Design review of a minibinder against a Pseudovibrio GCN5-related N-acetyltransferase

The starting design was a 75-residue minibinder that lay against a helix and nearby loops of its target, a GCN5-related N-acetyltransferase from Pseudovibrio. All structures and effects on binding here were computed predictions, and none was measured.

Target sequence: MFPELKTDRLTLRQFKHTDLEPLCTHINNFAVVKTLAMVPYPYTKADGKWWINFCRTTPLSEKIAWVVEGPAGFSGAITLMKLQSGKPILGYWLAEHLWGKGYMREAAEAVTAYGFETLKLPTIYTSALEENPTSLRVLNKLGFREVGRGFSTPRSREGETLPNVSLSLTKEQWAERLTIA

Starting binder sequence: SMSREEMIEEILELMKKYDVGMSEVEGFATQYGPKSDSINLDEEESRKKLEKFSDEELRTALKYLRYYVAEIEKQ

In silico complex, binder last:
Amino acid sequence: MFPELKTDRLTLRQFKHTDLEPLCTHINNFAVVKTLAMVPYPYTKADGKWWINFCRTTPLSEKIAWVVEGPAGFSGAITLMKLQSGKPILGYWLAEHLWGKGYMREAAEAVTAYGFETLKLPTIYTSALEENPTSLRVLNKLGFREVGRGFSTPRSREGETLPNVSLSLTKEQWAERLTIA
Amino acid sequence: SMSREEMIEEILELMKKYDVGMSEVEGFATQYGPKSDSINLDEEESRKKLEKFSDEELRTALKYLRYYVAEIEKQ
């Protein structure tokens, strides 16, 4: 059964086949995709159909992909992937017109809590380009710590080699953040 | 354990039976999504591409293709 999550303003739910149109509309935006490692640009309906099917057919023990559904509907996505690898990865994006409202932090707080409390993950990993300070601020507020630096070539920016920050959050660090607050 | 040839034959058989293109199979192998240069390949062309996959790429493609097929069969 898919682990739907609810926050003050958001529902984090499974992808539906009917999400294809809003997915393609919102993610086919270079401002959104230029910092995402795996997302092509332009983003086609074939890309969206494949992604929705992939998210719906991959066992939840390996990957959980949530649609972030806000008050106006489909707003973005947040994913825990490689759950059985020992280094599960958090990834996310939000439609550009919804930036600056705290939605991604709200969604990521729910997902990291689920990962630590329900999935019993010892550590969650992620990365962000150095040029993406907004994502780095969200990750820092969630308690993520830098664990490395390197380079990435986002799929939408073929031929560009860009500085990238690797981060992790241990269950202990996550729990400490809750008690300090 | 399956040989390379056995994996390739099962992938081709599932592609044909469930109308899955080579671009989707490459997406499964890499987990990055379809590749445009594999659109509309016939069976012979698809086999040639699969023969160039690493063993790990073949195993990954077959794994996710089987998940996809299992979900279709529930419908």

From the binder's second helix, Glu24 rested on the target's Trp50 and made a backbone hydrogen bond to it, while Phe28 lay against Trp50 and Phe54. In the following loop, Gln31 touched the target's Phe54, Tyr32 met Met38 and made a backbone hydrogen bond to Arg155, and Pro34 sat against Asp47 and Trp50.

The binder's fourth helix surrounded the target's Glu62 with a salt bridge from Lys63 and hydrogen bonds from Tyr64 and Tyr67. Those tyrosines also lay against the target's Phe54 and Pro59, respectively, while binder Tyr68 touched Asn53 and Glu71 touched Thr57. Each design was built from the best so far, called the current lead, and compared with it. All edits were in the binder.

Together, E24L, G27R and Y64L severely compromised predicted affinity. The complex could not be modelled with confidence, leaving no new contacts to inspect. Leucine at 64 could not keep the tyrosine's hydrogen bond to target Glu62, and arginine added bulk where Gly27 had only grazed target Trp50. Any of the three edits might have been responsible.

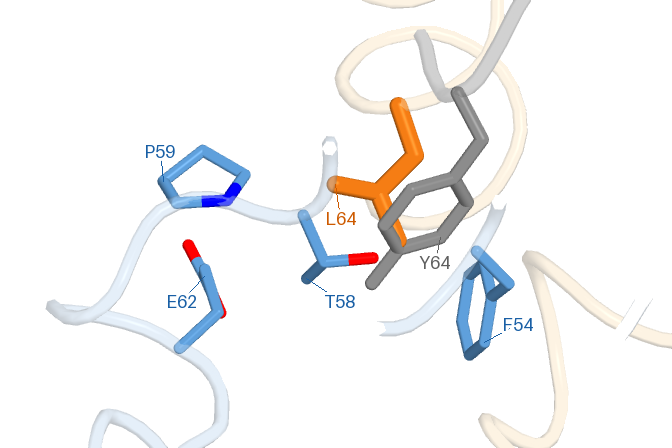
Y64L near target Phe54, Thr58, Pro59 and Glu62, with the old side chain in gray, the new one in orange and target residues in blue. Here and below, any dashes link polar atoms that lie close in one sampled model; the text goes by what most predictions agree on, which may be fewer bonds.

The predicted affinity of the F28M, Y67H, E71G variant came out far behind the current lead, with no reliable pose. Methionine removed the ring that had met target Trp50 and Phe54, and histidine might have been too short to reach Glu62 as Tyr67 had. Glycine also tends to loosen a helix.

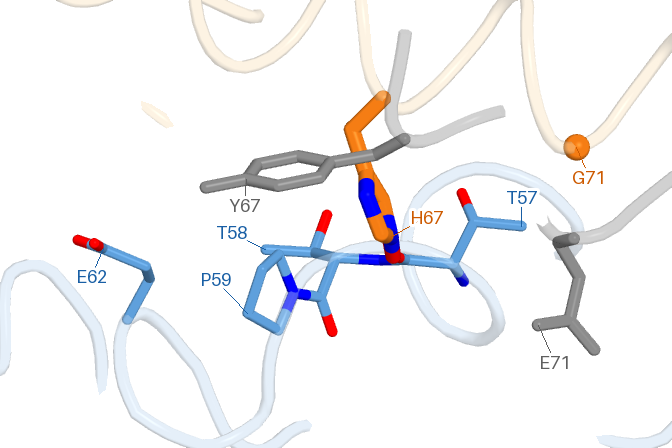
Y67H and E71G near target Thr57, Thr58, Pro59 and Glu62.

The Q31R, G33A, Y67L mutant was expected to bind far less avidly than the current lead. Its placement was uncertain. Leu67 lacked a hydroxyl for target Glu62, Arg31 put a charge where glutamine had touched Phe54, and Ala33 might have restricted a flexible point in the loop.

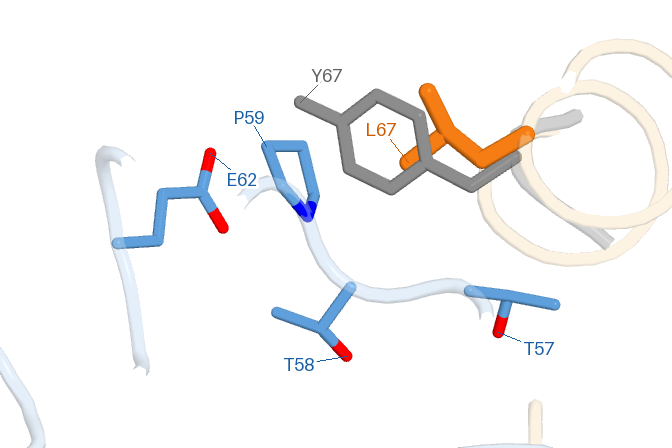
Y67L near target Thr57, Thr58, Pro59 and Glu62.

For Y64T with E71A, the computed verdict was strongly detrimental, and no dependable pose emerged. Tyr64 had both covered target Phe54 and bonded to Glu62. Threonine has a hydroxyl, but on a side chain probably too short for either job. Alanine shortened the residue facing target Thr57.

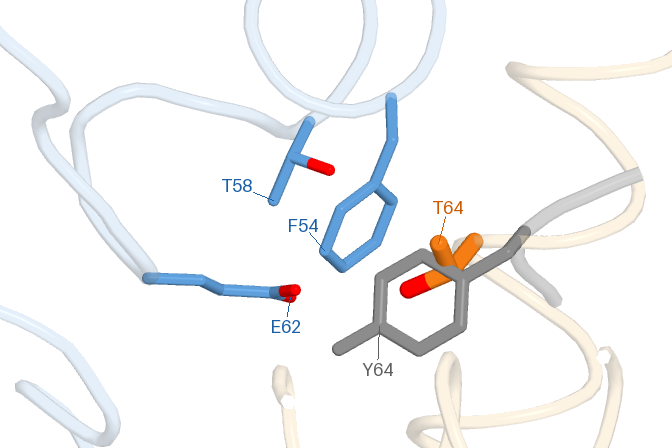
Y64T near target Phe54, Thr58 and Glu62.

If E24V and E71A were made, predicted binding would probably be about unchanged. Val24 kept both the packing and the backbone hydrogen bond to target Trp50, and Ala71 still touched Thr57. Neither glutamate's charge seemed necessary, and the tolerance of E71A here pointed to Y64T as the previous design's problem. The starting design remained the current lead.

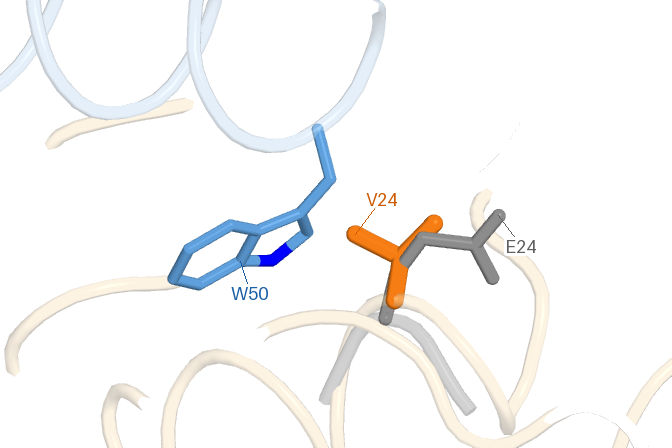
E24V beside target Trp50.

With F28Y and Q31L, the prediction was that the binder might well bind more avidly. The partners stayed the same: Tyr28 lay against target Trp50 and Phe54, and Leu31 against Phe54. Keeping a ring while exchanging a polar amide for leucine plausibly suited this aromatic patch, although neither edit was tested alone. Both were carried forward in the new current lead.

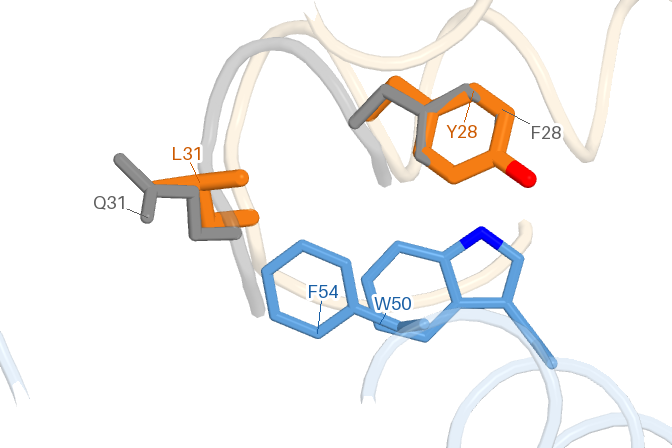
F28Y and Q31L against target Trp50 and Phe54.

The Y32P and G33S edits lowered predicted affinity. Tyr32 in the current lead had rested on target Met38 and Arg155, with a backbone hydrogen bond to the latter. Pro32 kept Met38 and reached Trp50 and Trp51, but lost Arg155. Ser33, replacing a glycine that made little contact, touched target Pro40 and took up a hydrogen bond to Arg155. These new contacts apparently did not make up for disturbing the loop's original arrangement.

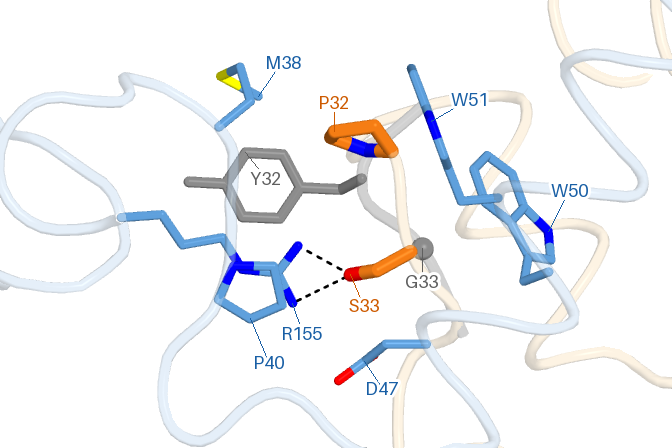
Y32P and G33S among target Met38, Pro40, Asp47, Trp50, Trp51 and Arg155.

For the K63M, Y68V variant, predicted affinity fell far short of the current lead, and the pose was unresolved. Methionine could not form Lys63's salt bridge with target Glu62. Tyr68 had only brushed target Asn53 and Thr57 in this lead, making the lost charge the more obvious suspect, though valine might also have unsettled the helix.

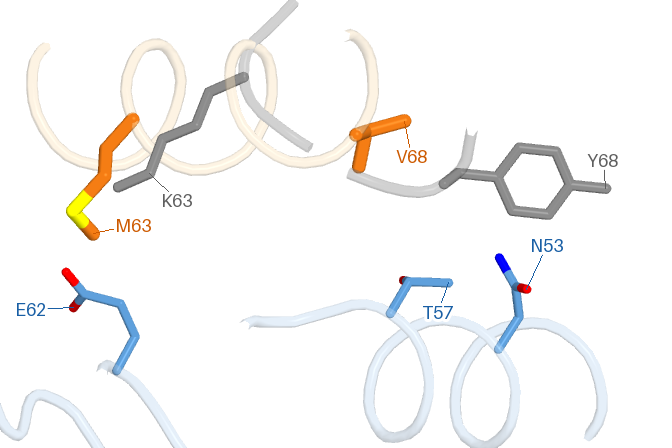
Y68V and K63M near target Asn53, Thr57 and Glu62.

The P34E, Y64F mutant was predicted to bind much less avidly, with no trustworthy placement. Pro34 had nestled against target Ala46, Asp47 and Trp50, so glutamate would have brought a negative charge toward Asp47 while relaxing the loop. Phe64 retained a ring but lacked the hydroxyl for target Glu62.

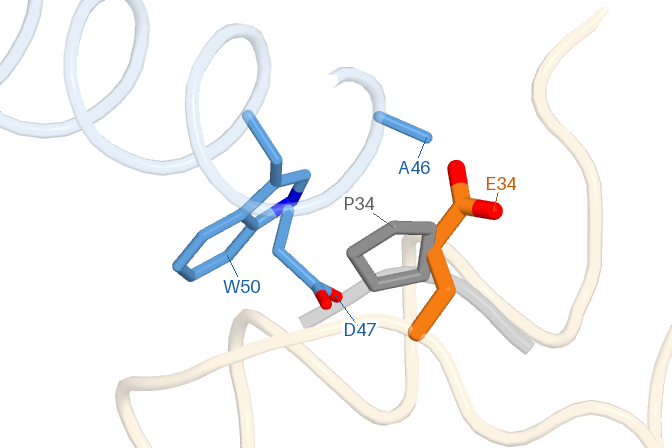
P34E near target Ala46, Asp47 and Trp50.

The computed verdict on L31M with Y67K was heavily unfavorable, and the binder found no convincing pose. Methionine kept position 31 nonpolar. Lysine could in principle have paired with target Glu62, but it gave up the ring that had lain against Pro59 and Glu62, which suggested that charge alone was a poor substitute.

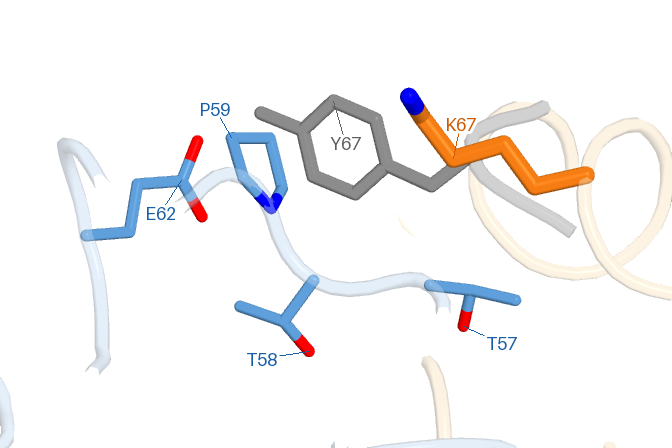
Y67K near target Thr57, Thr58, Pro59 and Glu62.

If E24G, G33D and Y68M were made, predicted binding would probably be badly impaired. No reliable complex was obtained. Gly24 removed a side chain beside target Trp50 and might have weakened its helix, while Asp33 added charge and bulk to the loop. Met68 replaced a tyrosine with little target contact.

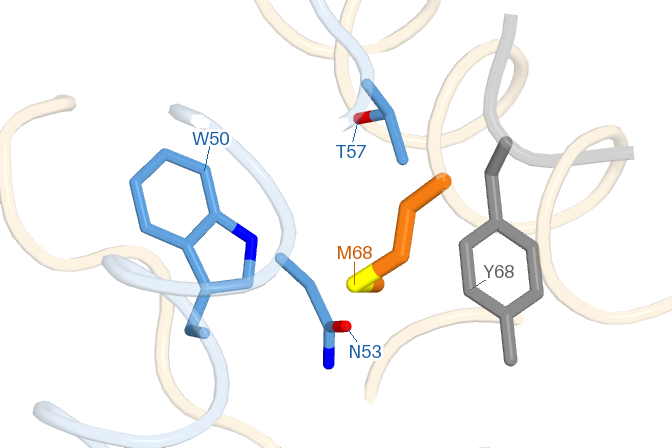
Y68M near target Trp50, Asn53 and Thr57.

With G33Y, Y64T and E71A, the binder was expected to hold the target far more weakly. Its position was again uncertain. The latter two edits had already fared badly as a pair, so little could be learned about placing a large ring at 33, near target Trp50 and Arg155.

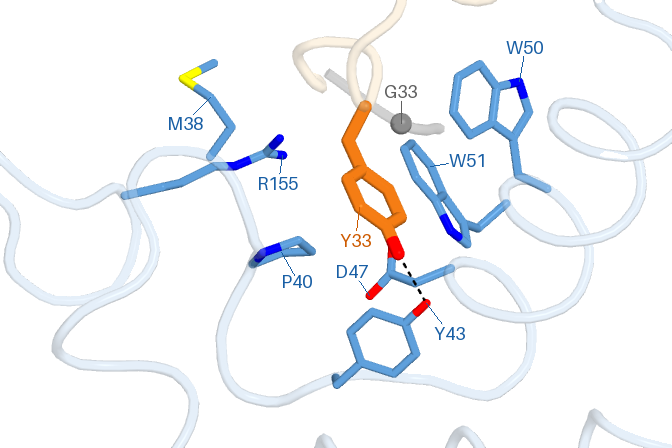
G33Y among target Met38, Pro40, Tyr43, Asp47, Trp50, Trp51 and Arg155.

The Y32H, Y64R and E71S edits sharply reduced predicted affinity and left no credible pose. Arg64 offered a complementary charge to target Glu62 but removed the aromatic ring from Phe54. His32 and Ser71 also shrank the side chains facing target Met38 and Thr57, so the cause was not isolated.

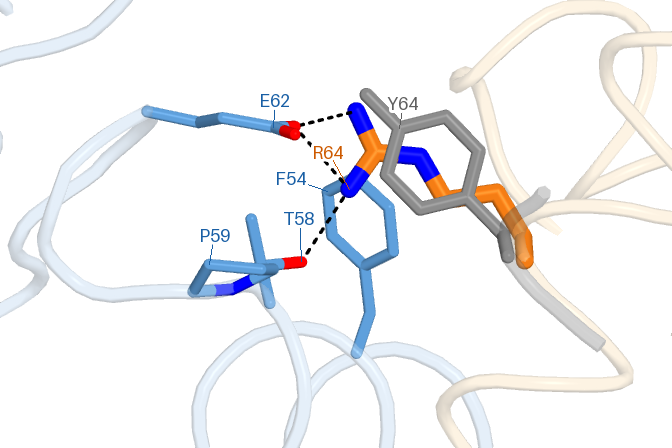
Y64R near target Phe54, Thr58, Pro59 and Glu62.

The Y28F, P34S variant came out well behind in predicted affinity, a large loss with no settled pose. Phe28 had been compatible with the starting interface, so suspicion fell more on Ser34, which lacked proline's rigid ring against target Ala46, Asp47 and Trp50. The lost hydroxyl at 28 might also have mattered.

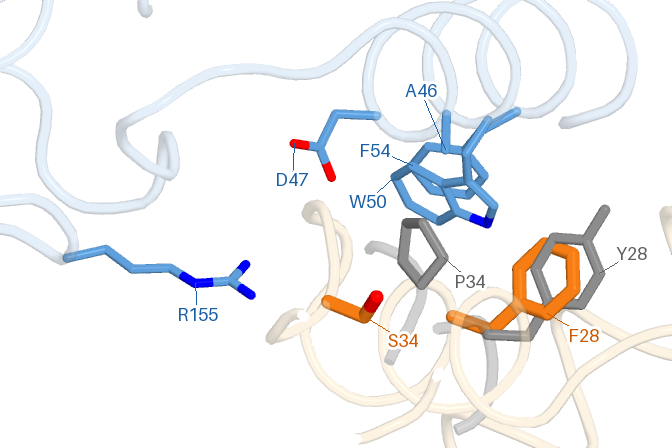
P34S and Y28F near target Ala46, Asp47, Trp50, Phe54 and Arg155.

The E24V, I39V mutant was expected to bind more avidly than the current lead. Val24 preserved glutamate's contacts with target Trp50, and neither residue at 39 touched the target consistently, so the contacts did not explain the gain. E24V had made no clear difference when paired with E71A earlier, leaving the credit uncertain. E24V and I39V both entered the current lead.

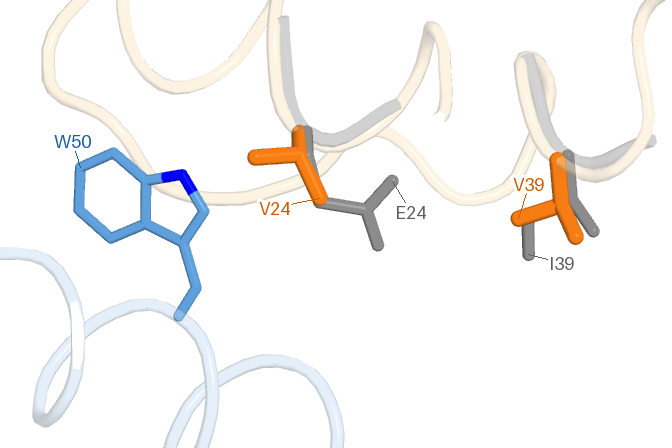
E24V and I39V, with target Trp50 drawn.

For Y32F, P34R and E71V, the computed verdict was very detrimental, and the pose could not be trusted. Phe32 kept a ring, but Arg34 replaced the compact proline with a long, flexible chain. Any attraction to target Asp47 was apparently insufficient. Val71, a weak helix former, might have added to the cost.

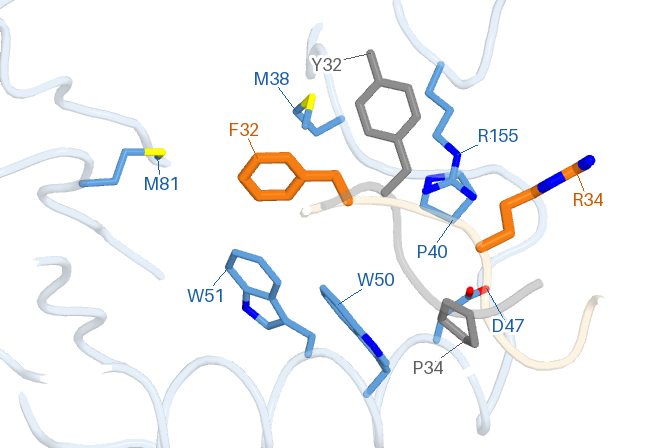
Y32F and P34R, laid onto the earlier design's pose, among target Met38, Pro40, Asp47, Trp50, Trp51, Met81 and Arg155.

If Y32R, K63M and Y67R were made, predicted binding would probably be much weaker. Here the contacts could be read. Arg32 kept target Met38 and the backbone hydrogen bond to Arg155, but brought the two positive charges close. Met63 lost the salt bridge to target Glu62 and all steady contact. Arg67 replaced tyrosine's hydrogen bond to Glu62 with a salt bridge and lay against Thr57 and Pro59. Elsewhere, binder Tyr68 met Asn53 and Glu71 paired with Arg56. The new bridges seemingly could not offset the repulsion and the loss of lysine and the aromatic rings.

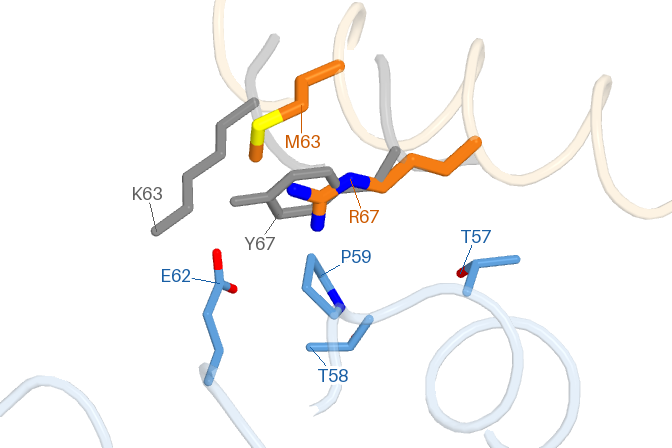
Y67R and K63M near target Thr57, Thr58, Pro59 and Glu62.

With Y32E, N40G and D42T, the binder was predicted to bind more avidly. Glu32 gave up tyrosine's contact with target Met38 but kept its packing and backbone hydrogen bond with Arg155. A negative charge plausibly suited that neighbor, although no salt bridge appeared and binder Lys35 now sat close to the same arginine. Positions 40 and 42 made no steady target contact before or after, but might have affected the loop's shape. All three edits were kept.

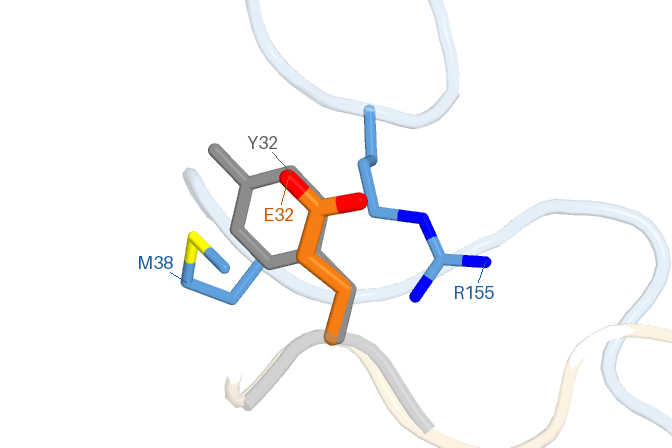
Y32E near target Met38 and Arg155.

That design was the best overall, carrying E24V, F28Y, Q31L, Y32E, I39V, N40G and D42T. Its modelled interface was confident, and its predicted binding was far better than the starting design's.

Final binder sequence: SMSREEMIEEILELMKKYDVGMSVVEGYATLEGPKSDSVGLTEEESRKKLEKFSDEELRTALKYLRYYVAEIEKQ

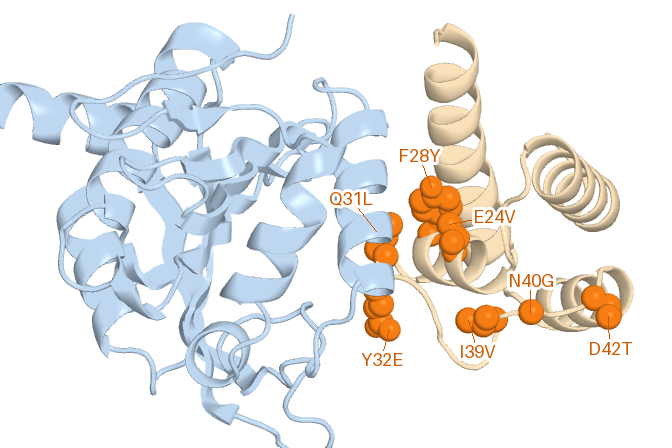
The whole final complex, with the target in pale blue, the binder in pale orange and side chains that differ from the start as orange spheres.

The predictions favored covering target Trp50 and Phe54 with an aromatic residue at binder position 28, nonpolar residues such as Val24 and Leu31, and the rigid Pro34. Around target Glu62, they favored Lys63 for the salt bridge and Tyr64 and Tyr67 for combined ring packing and hydrogen bonding. Near target Arg155, they favored keeping position 32's backbone hydrogen bond, with glutamate in the best design, while position 71 tolerated alanine.

The changes to avoid were a positive charge at 32 and replacement of Gly33, Pro34, Lys63, Tyr64 or Tyr67. Every design containing one of these was predicted to bind worse, though always alongside other edits, so the evidence for each position was indirect.